Interviewer: The target is a bacterial GIY-YIG homing endonuclease, with this sequence: MHYVYVLKSQKSLKLYIGKASDLKTRIVEHNKGLNRSTKYGVPWRLIYYEAYLSKSDASQREASLKQGSSSIGHLKKRIKNSFNK

The starting design is a minibinder of 93 residues: MEPLKTMIKDLKNGNVAKIDFYYNPDSKTYYAVTLVIPKGGSEEDAPDQVMVFVEEGEEPLIVVFGDFYADPEDVEEAMKIAKKEARELMRRQ

This is the structural model for those sequences.
Amino acid sequence: MHYVYVLKSQKSLKLYIGKASDLKTRIVEHNKGLNRSTKYGVPWRLIYYEAYLSKSDASQREASLKQGSSSIGHLKKRIKNSFNK
Amino acid sequence: MEPLKTMIKDLKNGNVAKIDFYYNPDSKTYYAVTLVIPKGGSEEDAPDQVMVFVEEGEEPLIVVFGDFYADPEDVEEAMKIAKKEARELMRRQ
Repeated sequence: MHYVYVLKSQKSLKLYIGKASDLKTRIVEHNKGLNRSTKYGVPWRLIYYEAYLSKSDASQREASLKQGSSSIGHLKKRIKNSFNK
Repeated sequence: MEPLKTMIKDLKNGNVAKIDFYYNPDSKTYYAVTLVIPKGGSEEDAPDQVMVFVEEGEEPLIVVFGDFYADPEDVEEAMKIAKKEARELMRRQ
């Protein structure tokens, strides 16, 4: 399985969007400060993920989120309660 | 889609921030898409992307996409520039 996931910083109003095949391990790495892009936002909480059998489908979904605010806006509305916790 | 404005800014360490500004009429939100380009590189060499969303009366929302390559100080410097200009664009409209 291939995951597209969303972390929310507990320290600031920041999201991190990434892709991983081992989601639990990747979240632990983020919270150990092992990722340069996320180390200053520790601790991070997983608020949303999507699972794809195809790596290509996961990559396409991540690219869609990178290309436009509409995709992120739609996601934020769908997970409004998770986003606000 | 064409940005409303593009800024090219030299960062303290010699890397370059390219900041493209957009308006989403559905959400009524100004946002910036920021790339940190390594010194001597091009956009294709910028593995990290930061988006900054600005709405009136709200704190800016920052969204980071990346694979461990951007210097966090570059990201913060570019984010400050992007937030300031996005708010200015909103005020002028």

What is the site like?

Designer: It includes a target strand running from Lys14 to Ile17. Nearby are two helical regions of the target, one bearing Arg36, Ser37 and Tyr40, the other Leu65, Lys66, Ser69, Ser70, Ile72 and Lys76. All the structures and binding outcomes here are computed predictions, and none is measured.

Interviewer: The first trial is V64L, in the binder's fifth strand. Is predicted binding up, down or flat?

Designer: Up, by a lot, and this becomes the running best. The starting design has no reliable placement on the target, so there are no old contacts to compare. Binder Leu64 makes backbone hydrogen bonds with target Leu15 and Ile17, as paired strands do, and rests against target Tyr16. Valine has the same backbone groups, so I infer that leucine's longer side chain fits in a way that settles the pairing.

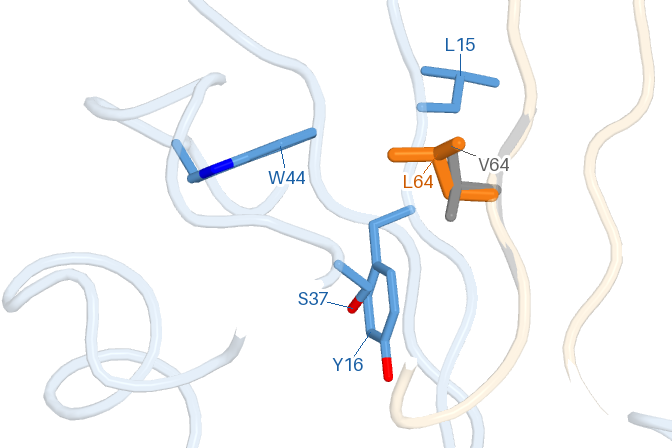
V64L is shown with the old side chain in gray, the new one in orange, and target Leu15, Tyr16, Ser37 and Trp44 in blue. Only one of the repeated predictions is pictured each time, with dashes for its possible hydrogen bonds; the text counts only contacts that most of the models share.

Interviewer: Does L64W, at the same position, impair binding?

Designer: Yes, predicted binding is impaired, so leucine stays. Tryptophan keeps the backbone bonds to target Leu15 and Ile17, but lies against target Ser37 instead of Tyr16. The large ring probably fits poorly where leucine sits, and a small polar serine offers it less nonpolar surface than a tyrosine does. A new backbone hydrogen bond from binder Phe68 to target Ser37 does not make up the difference.

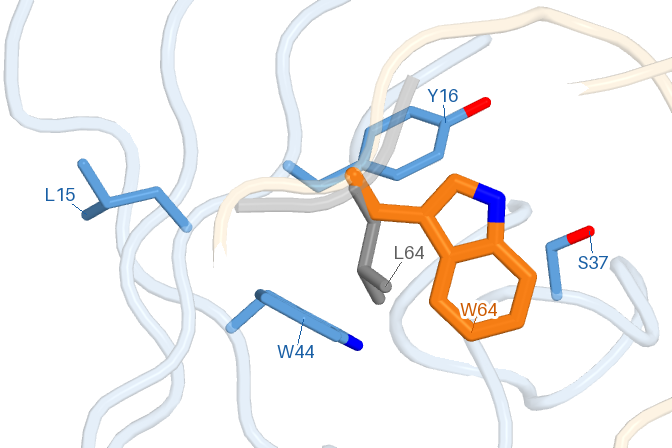
L64W is shown with target Leu15, Tyr16, Ser37 and Trp44.

Interviewer: Give me a verdict on the predicted effect of L61M, earlier in that strand.

Designer: Decline. Binder Leu61 nestles among target Leu13, Leu15, Lys76 and Phe83, whereas methionine touches only the leucines. Binder Glu59 also loses its contact with target Leu13. Methionine is hydrophobic too, but its slim, flexible chain may cover this patch less well than a broader side chain. Leu61 is retained.

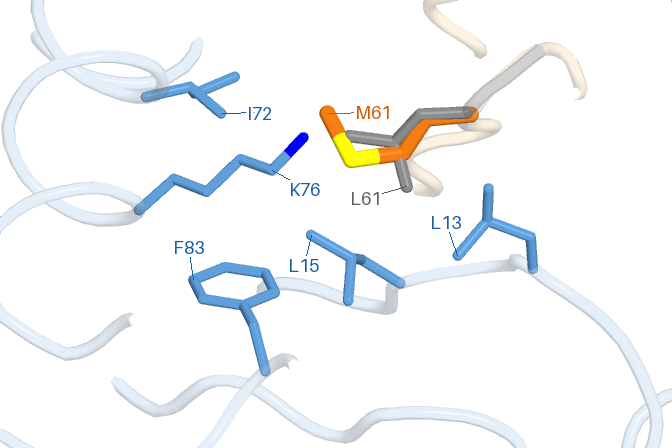
L61M is shown with target Leu13, Leu15, Ile72, Lys76 and Phe83.

Interviewer: Suppose I drop G66F, in the loop just after that strand. Would I miss a better binder?

Designer: No, drop it; predicted binding falls sharply. Binder Gly66 makes a backbone hydrogen bond to target Tyr16, and with phenylalanine there the binder has no dependable pose. Glycine takes up little room and allows backbone angles that other residues resist, and either property could matter here.

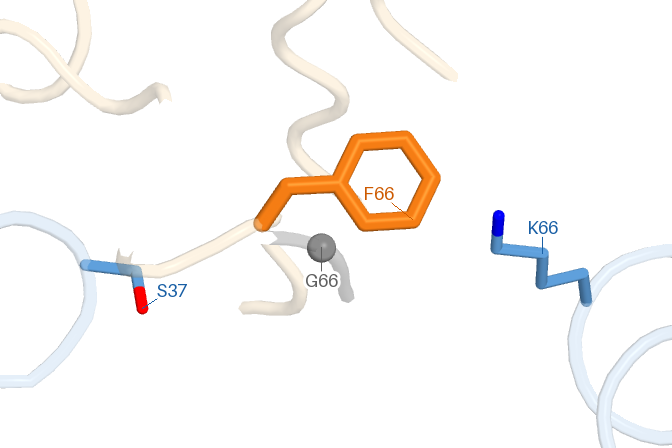
The G66F variant is laid onto the earlier design's pose, with target Ser37 and Lys66.

Interviewer: Next door, in the strand, is F65S. Up, down or flat?

Designer: Far down in the prediction, so Phe65 stays. Its ring sits against target Ile17, Leu65, Lys66 and Ile72, bridging the target's strand and a helical region. The serine variant cannot be placed with confidence. A small hydroxyl-bearing side chain presumably leaves that largely greasy space unfilled.

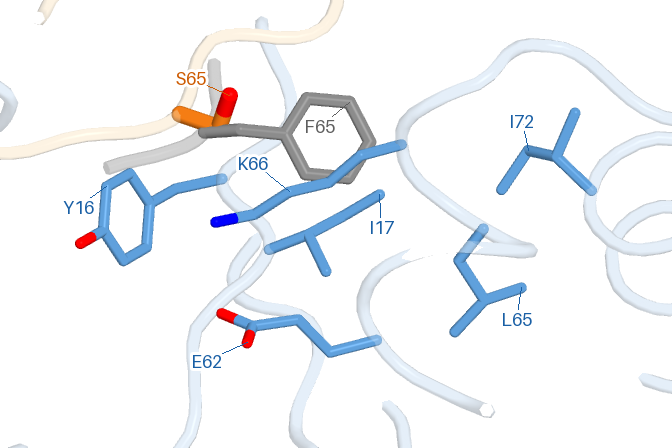
F65S is shown with target Tyr16, Ile17, Glu62, Leu65, Lys66 and Ile72.

Interviewer: Back in the loop, does G66N weaken binding?

Designer: Yes, severely, according to the prediction, and glycine remains. In place of a pose with binder Gly66 bonded to target Tyr16, there is again no trustworthy arrangement. Asparagine is polar, smaller than phenylalanine and fairly tolerant of unusual backbone angles. That both fare so badly suggests there is little room for any side chain.

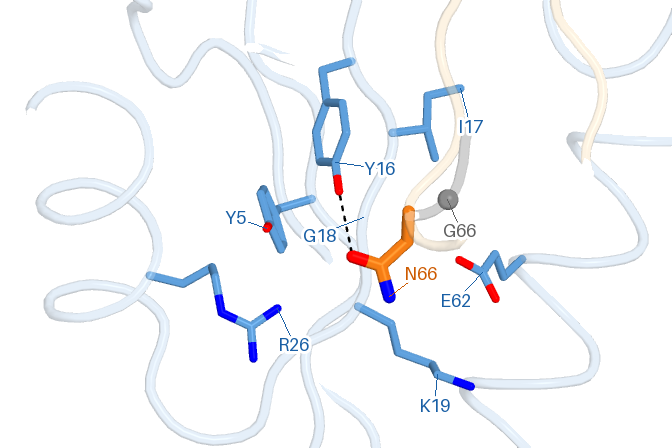
G66N is shown with target residues including Tyr16, Ile17, Gly18 and Lys19.

Interviewer: What is the binding consequence of D26E, in another binder loop?

Designer: None, or near enough, in the prediction. Binder Asp26 has no lasting target contact, while the longer glutamate reaches target Ser70 with a hydrogen bond. Binder Tyr69 also gains a backbone bond to target Arg36. Such bonds may be worth little when they only replace bonds to water. The mutation is not carried forward.

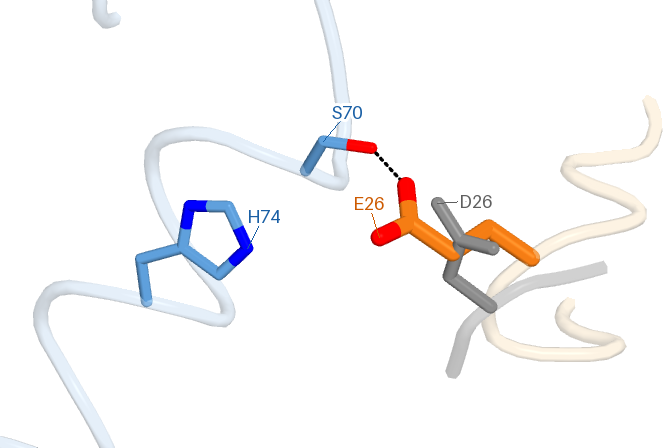
D26E is shown with target Ser70 and His74.

Interviewer: If I leave out L61W, in the fifth strand, am I missing a better binder?

Designer: No, it is predicted to bind about the same, and Leu61 stays. Tryptophan keeps the contacts with target Leu15 and Lys76, gives up Leu13 and Phe83, and picks up Ile72. The bond from binder Tyr69 to target Arg36 appears here too. Unlike methionine, the broad ring seems to make up for the contacts it loses.

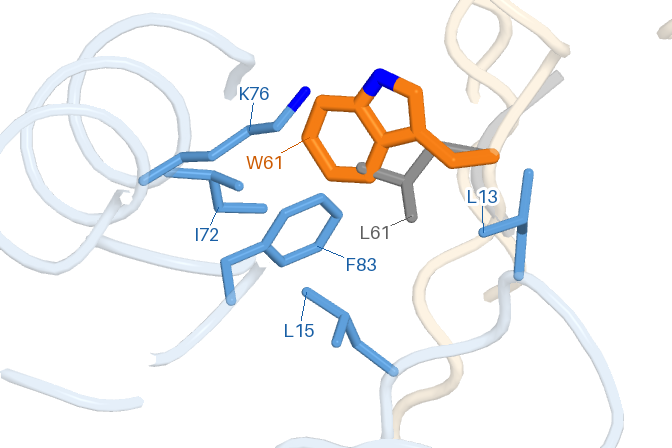
L61W is shown with target Leu13, Leu15, Ile72, Lys76 and Phe83.

Interviewer: Which way does binding go with F68L, in the loop after that strand?

Designer: It is predicted to stay flat, so the running best is unchanged. Phenylalanine and leucine both lean on target Ser37, and binder Met51 loses its contact with target Ile72 at no evident cost. The aromatic ring apparently offers nothing here that leucine cannot.

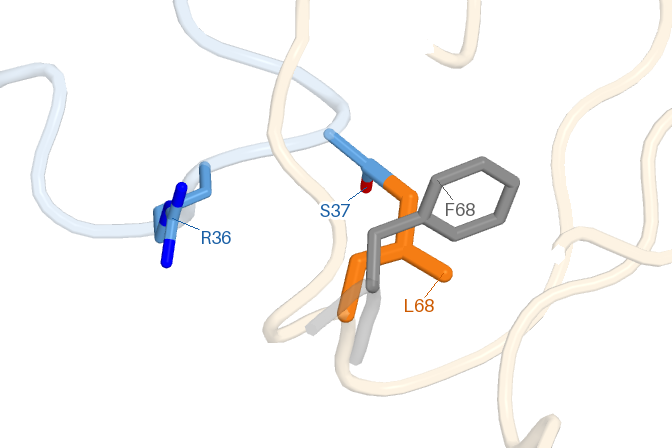
F68L is shown with target Arg36 and Ser37.

Interviewer: Does F68G impair binding?

Designer: No, it greatly improves predicted binding, and it joins V64L in the running best. Where binder Phe68 rests against target Ser37, Gly68 forms hydrogen bonds between its backbone and those of target Arg36 and Ser37. Binder Asp67 and Tyr69 gain backbone bonds to target Asn35 and Arg36 respectively, although Asp67 loses a salt bridge with target Arg26. My reading is that glycine lets the loop bend close enough to use its main chain.

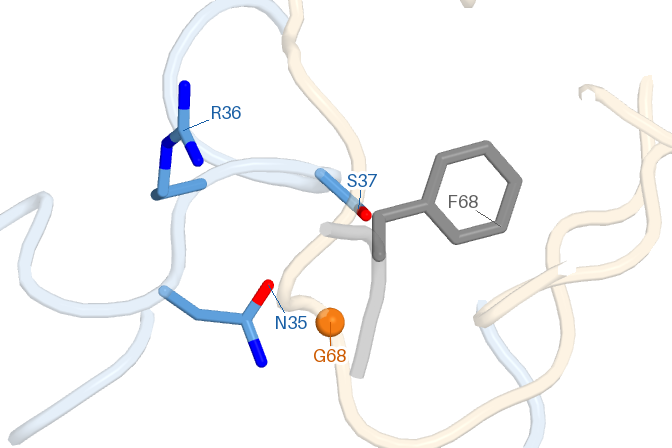
F68G is shown with target Asn35, Arg36 and Ser37.

Interviewer: How would you sum up V75G, in the binder's first helix?

Designer: Decline, and a large one, in predicted binding. Binder Val75 only grazes target Ser37, and glycine makes no stable contact. The wider loss is at target Arg36, which no longer has its backbone bonds with binder Gly68 and Tyr69 or its salt bridge with binder Asp71. Glycine tends to destabilize helices, so valine, which stays, probably helps hold the helix and the preceding loop in position.

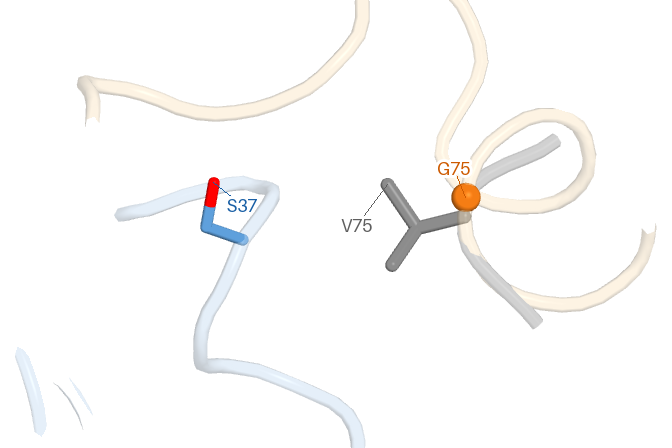
V75G is shown with target Ser37.

Interviewer: Would skipping D48Y, in a separate binder loop, cost me a better binder?

Designer: No, skip it; modelled binding is much worse. Binder Asp48 forms a hydrogen bond with target Ser37, while tyrosine finds no consistent partner. The backbone bonds from binder Asp67, Gly68 and Tyr69 to target Asn35 and Arg36 go as well. Binder Glu55 gains a salt bridge with target Lys76, and binder Tyr69 now rests on target Arg36, but these do not compensate. The short carboxylate may help keep this part of the interface aligned.

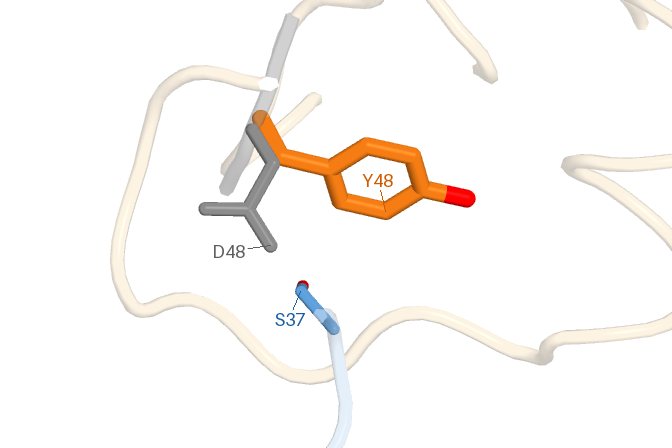
D48Y is shown with target Ser37.

Interviewer: Now M79I, in the first helix. Is binding up, down or flat?

Designer: Up, as predicted, and the mutation enters the running best. Binder Met79 lies against target Lys14, whereas Ile79 has no persistent target contact, so the contacts do not explain the gain. Isoleucine might pack better within the binder, but that is conjecture.

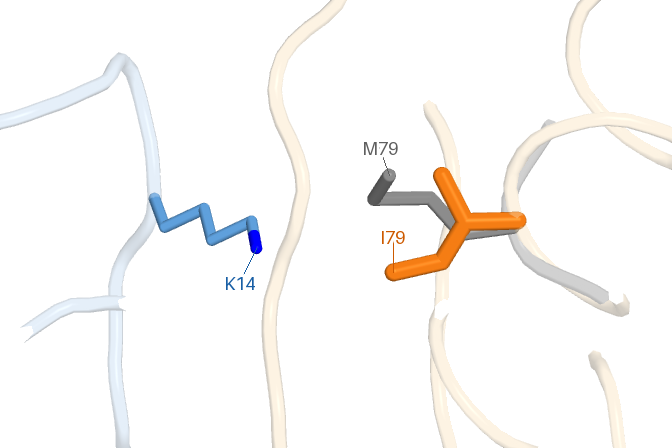
M79I is shown with target Lys14.

Interviewer: Does the loop mutation G68N harm binding?

Designer: Yes, it is expected to bind less well, so Gly68 stays. Glycine's backbone bond with target Arg36 gives way to a faint contact between asparagine and target Ser37. Binder Asp67 gains a hydrogen bond to target Asn35, but binder Leu64 loses touch with target Thr38. Along with phenylalanine and leucine, this suggests that a side chain here, polar or not, hinders the backbone's approach.

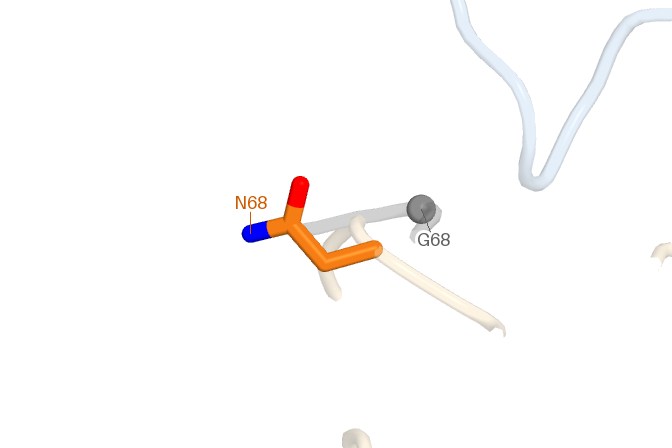
G68N is shown with the old binder laid onto the new pose and no target residue close enough to be drawn.

Interviewer: A verdict on the predicted effect of Y31F, in the binder's third strand?

Designer: None. Either ring lies against target Ser69, so the tyrosine's hydroxyl appears dispensable. With the two about level, the running best keeps Tyr31.

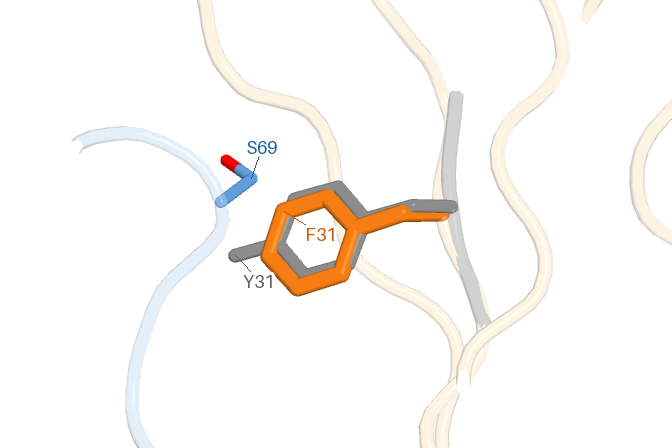
Y31F is shown with target Ser69.

Interviewer: Say I set aside E73W, in the first helix. Do I lose a better binder?

Designer: No, set it aside; computed binding declines. Glutamate and tryptophan each just brush target Tyr40, so the contacts leave this unexplained. Putting a large hydrophobic ring in place of a charged, helix-friendly residue may simply suit the binder less well.

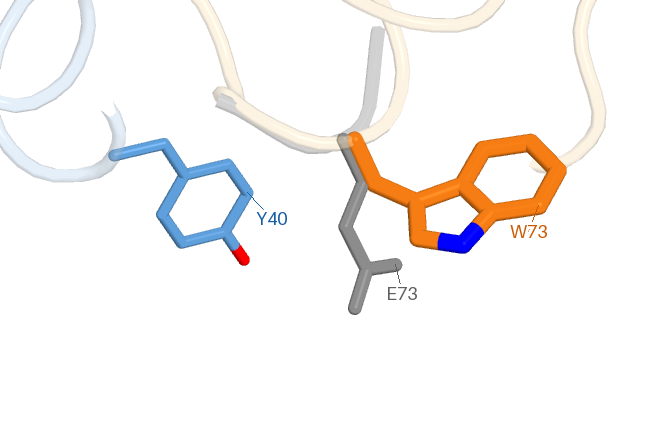
E73W is shown with target Tyr40.

Interviewer: And V63E, in the fifth strand: up, down or flat?

Designer: Steeply down in the prediction, and valine is kept. Binder Val63 tucks against target Leu15, Ile17 and Ile72, all hydrophobic, and the glutamate variant has no reliable pose. The likely reason is the cost of stripping water from a charge and burying it among side chains that cannot bond with it.

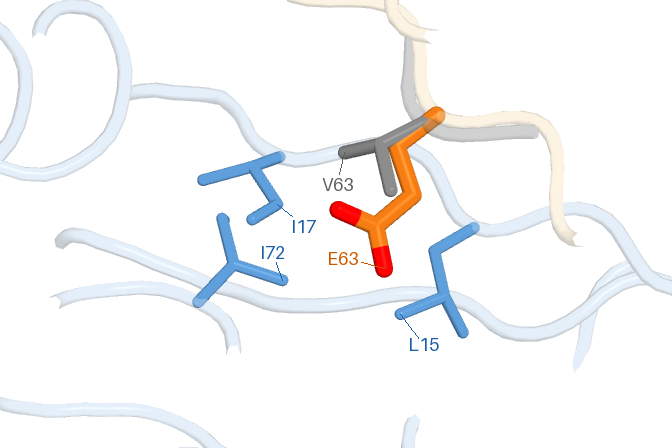
The V63E variant is laid onto the earlier design's pose, with target Leu15, Ile17 and Ile72.

Interviewer: Which design comes out best overall?

Designer: The one carrying V64L, F68G and M79I. It is predicted to bind far better than the start, and its interface is modelled with confidence. Its sequence is: MEPLKTMIKDLKNGNVAKIDFYYNPDSKTYYAVTLVIPKGGSEEDAPDQVMVFVEEGEEPLIVLFGDGYADPEDVEEAIKIAKKEARELMRRQ

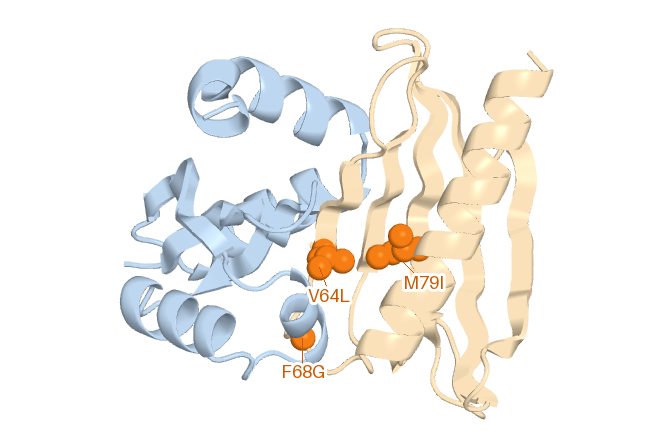
The whole final complex is shown with the target in pale blue, the binder in pale orange, and the side chains that differ from the start as orange spheres.

Interviewer: So what does this target want from a binder?

Designer: The predictions favor a strand that pairs with the target's own, here through backbone bonds from binder Ile62 and Leu64 to target Leu13, Leu15 and Ile17. Hydrophobic side chains surround that pairing. On one face, binder Val63 and Phe65 cover the patch around target Ile17, and binder position 61 takes leucine or tryptophan more readily than methionine. On the other face, against target Tyr16, binder position 64 does better with leucine than with valine or tryptophan.

Beyond the strand, they favor glycine at binder positions 66 and 68, in a loop that offers its backbone to target Tyr16, Asn35 and Arg36. Binder Asp48 and Val75 appear to support that loop, and isoleucine is preferred to methionine at position 79. The final model also has salt bridges from binder Asp71 to target Arg36 and from binder Glu76 to target Lys14, though no trial isolates their value.

The predictions argue against polar or charged residues on the strand's hydrophobic face, side chains in place of those loop glycines, glycine at binder position 75, and bulky aromatics at binder positions 48 and 73.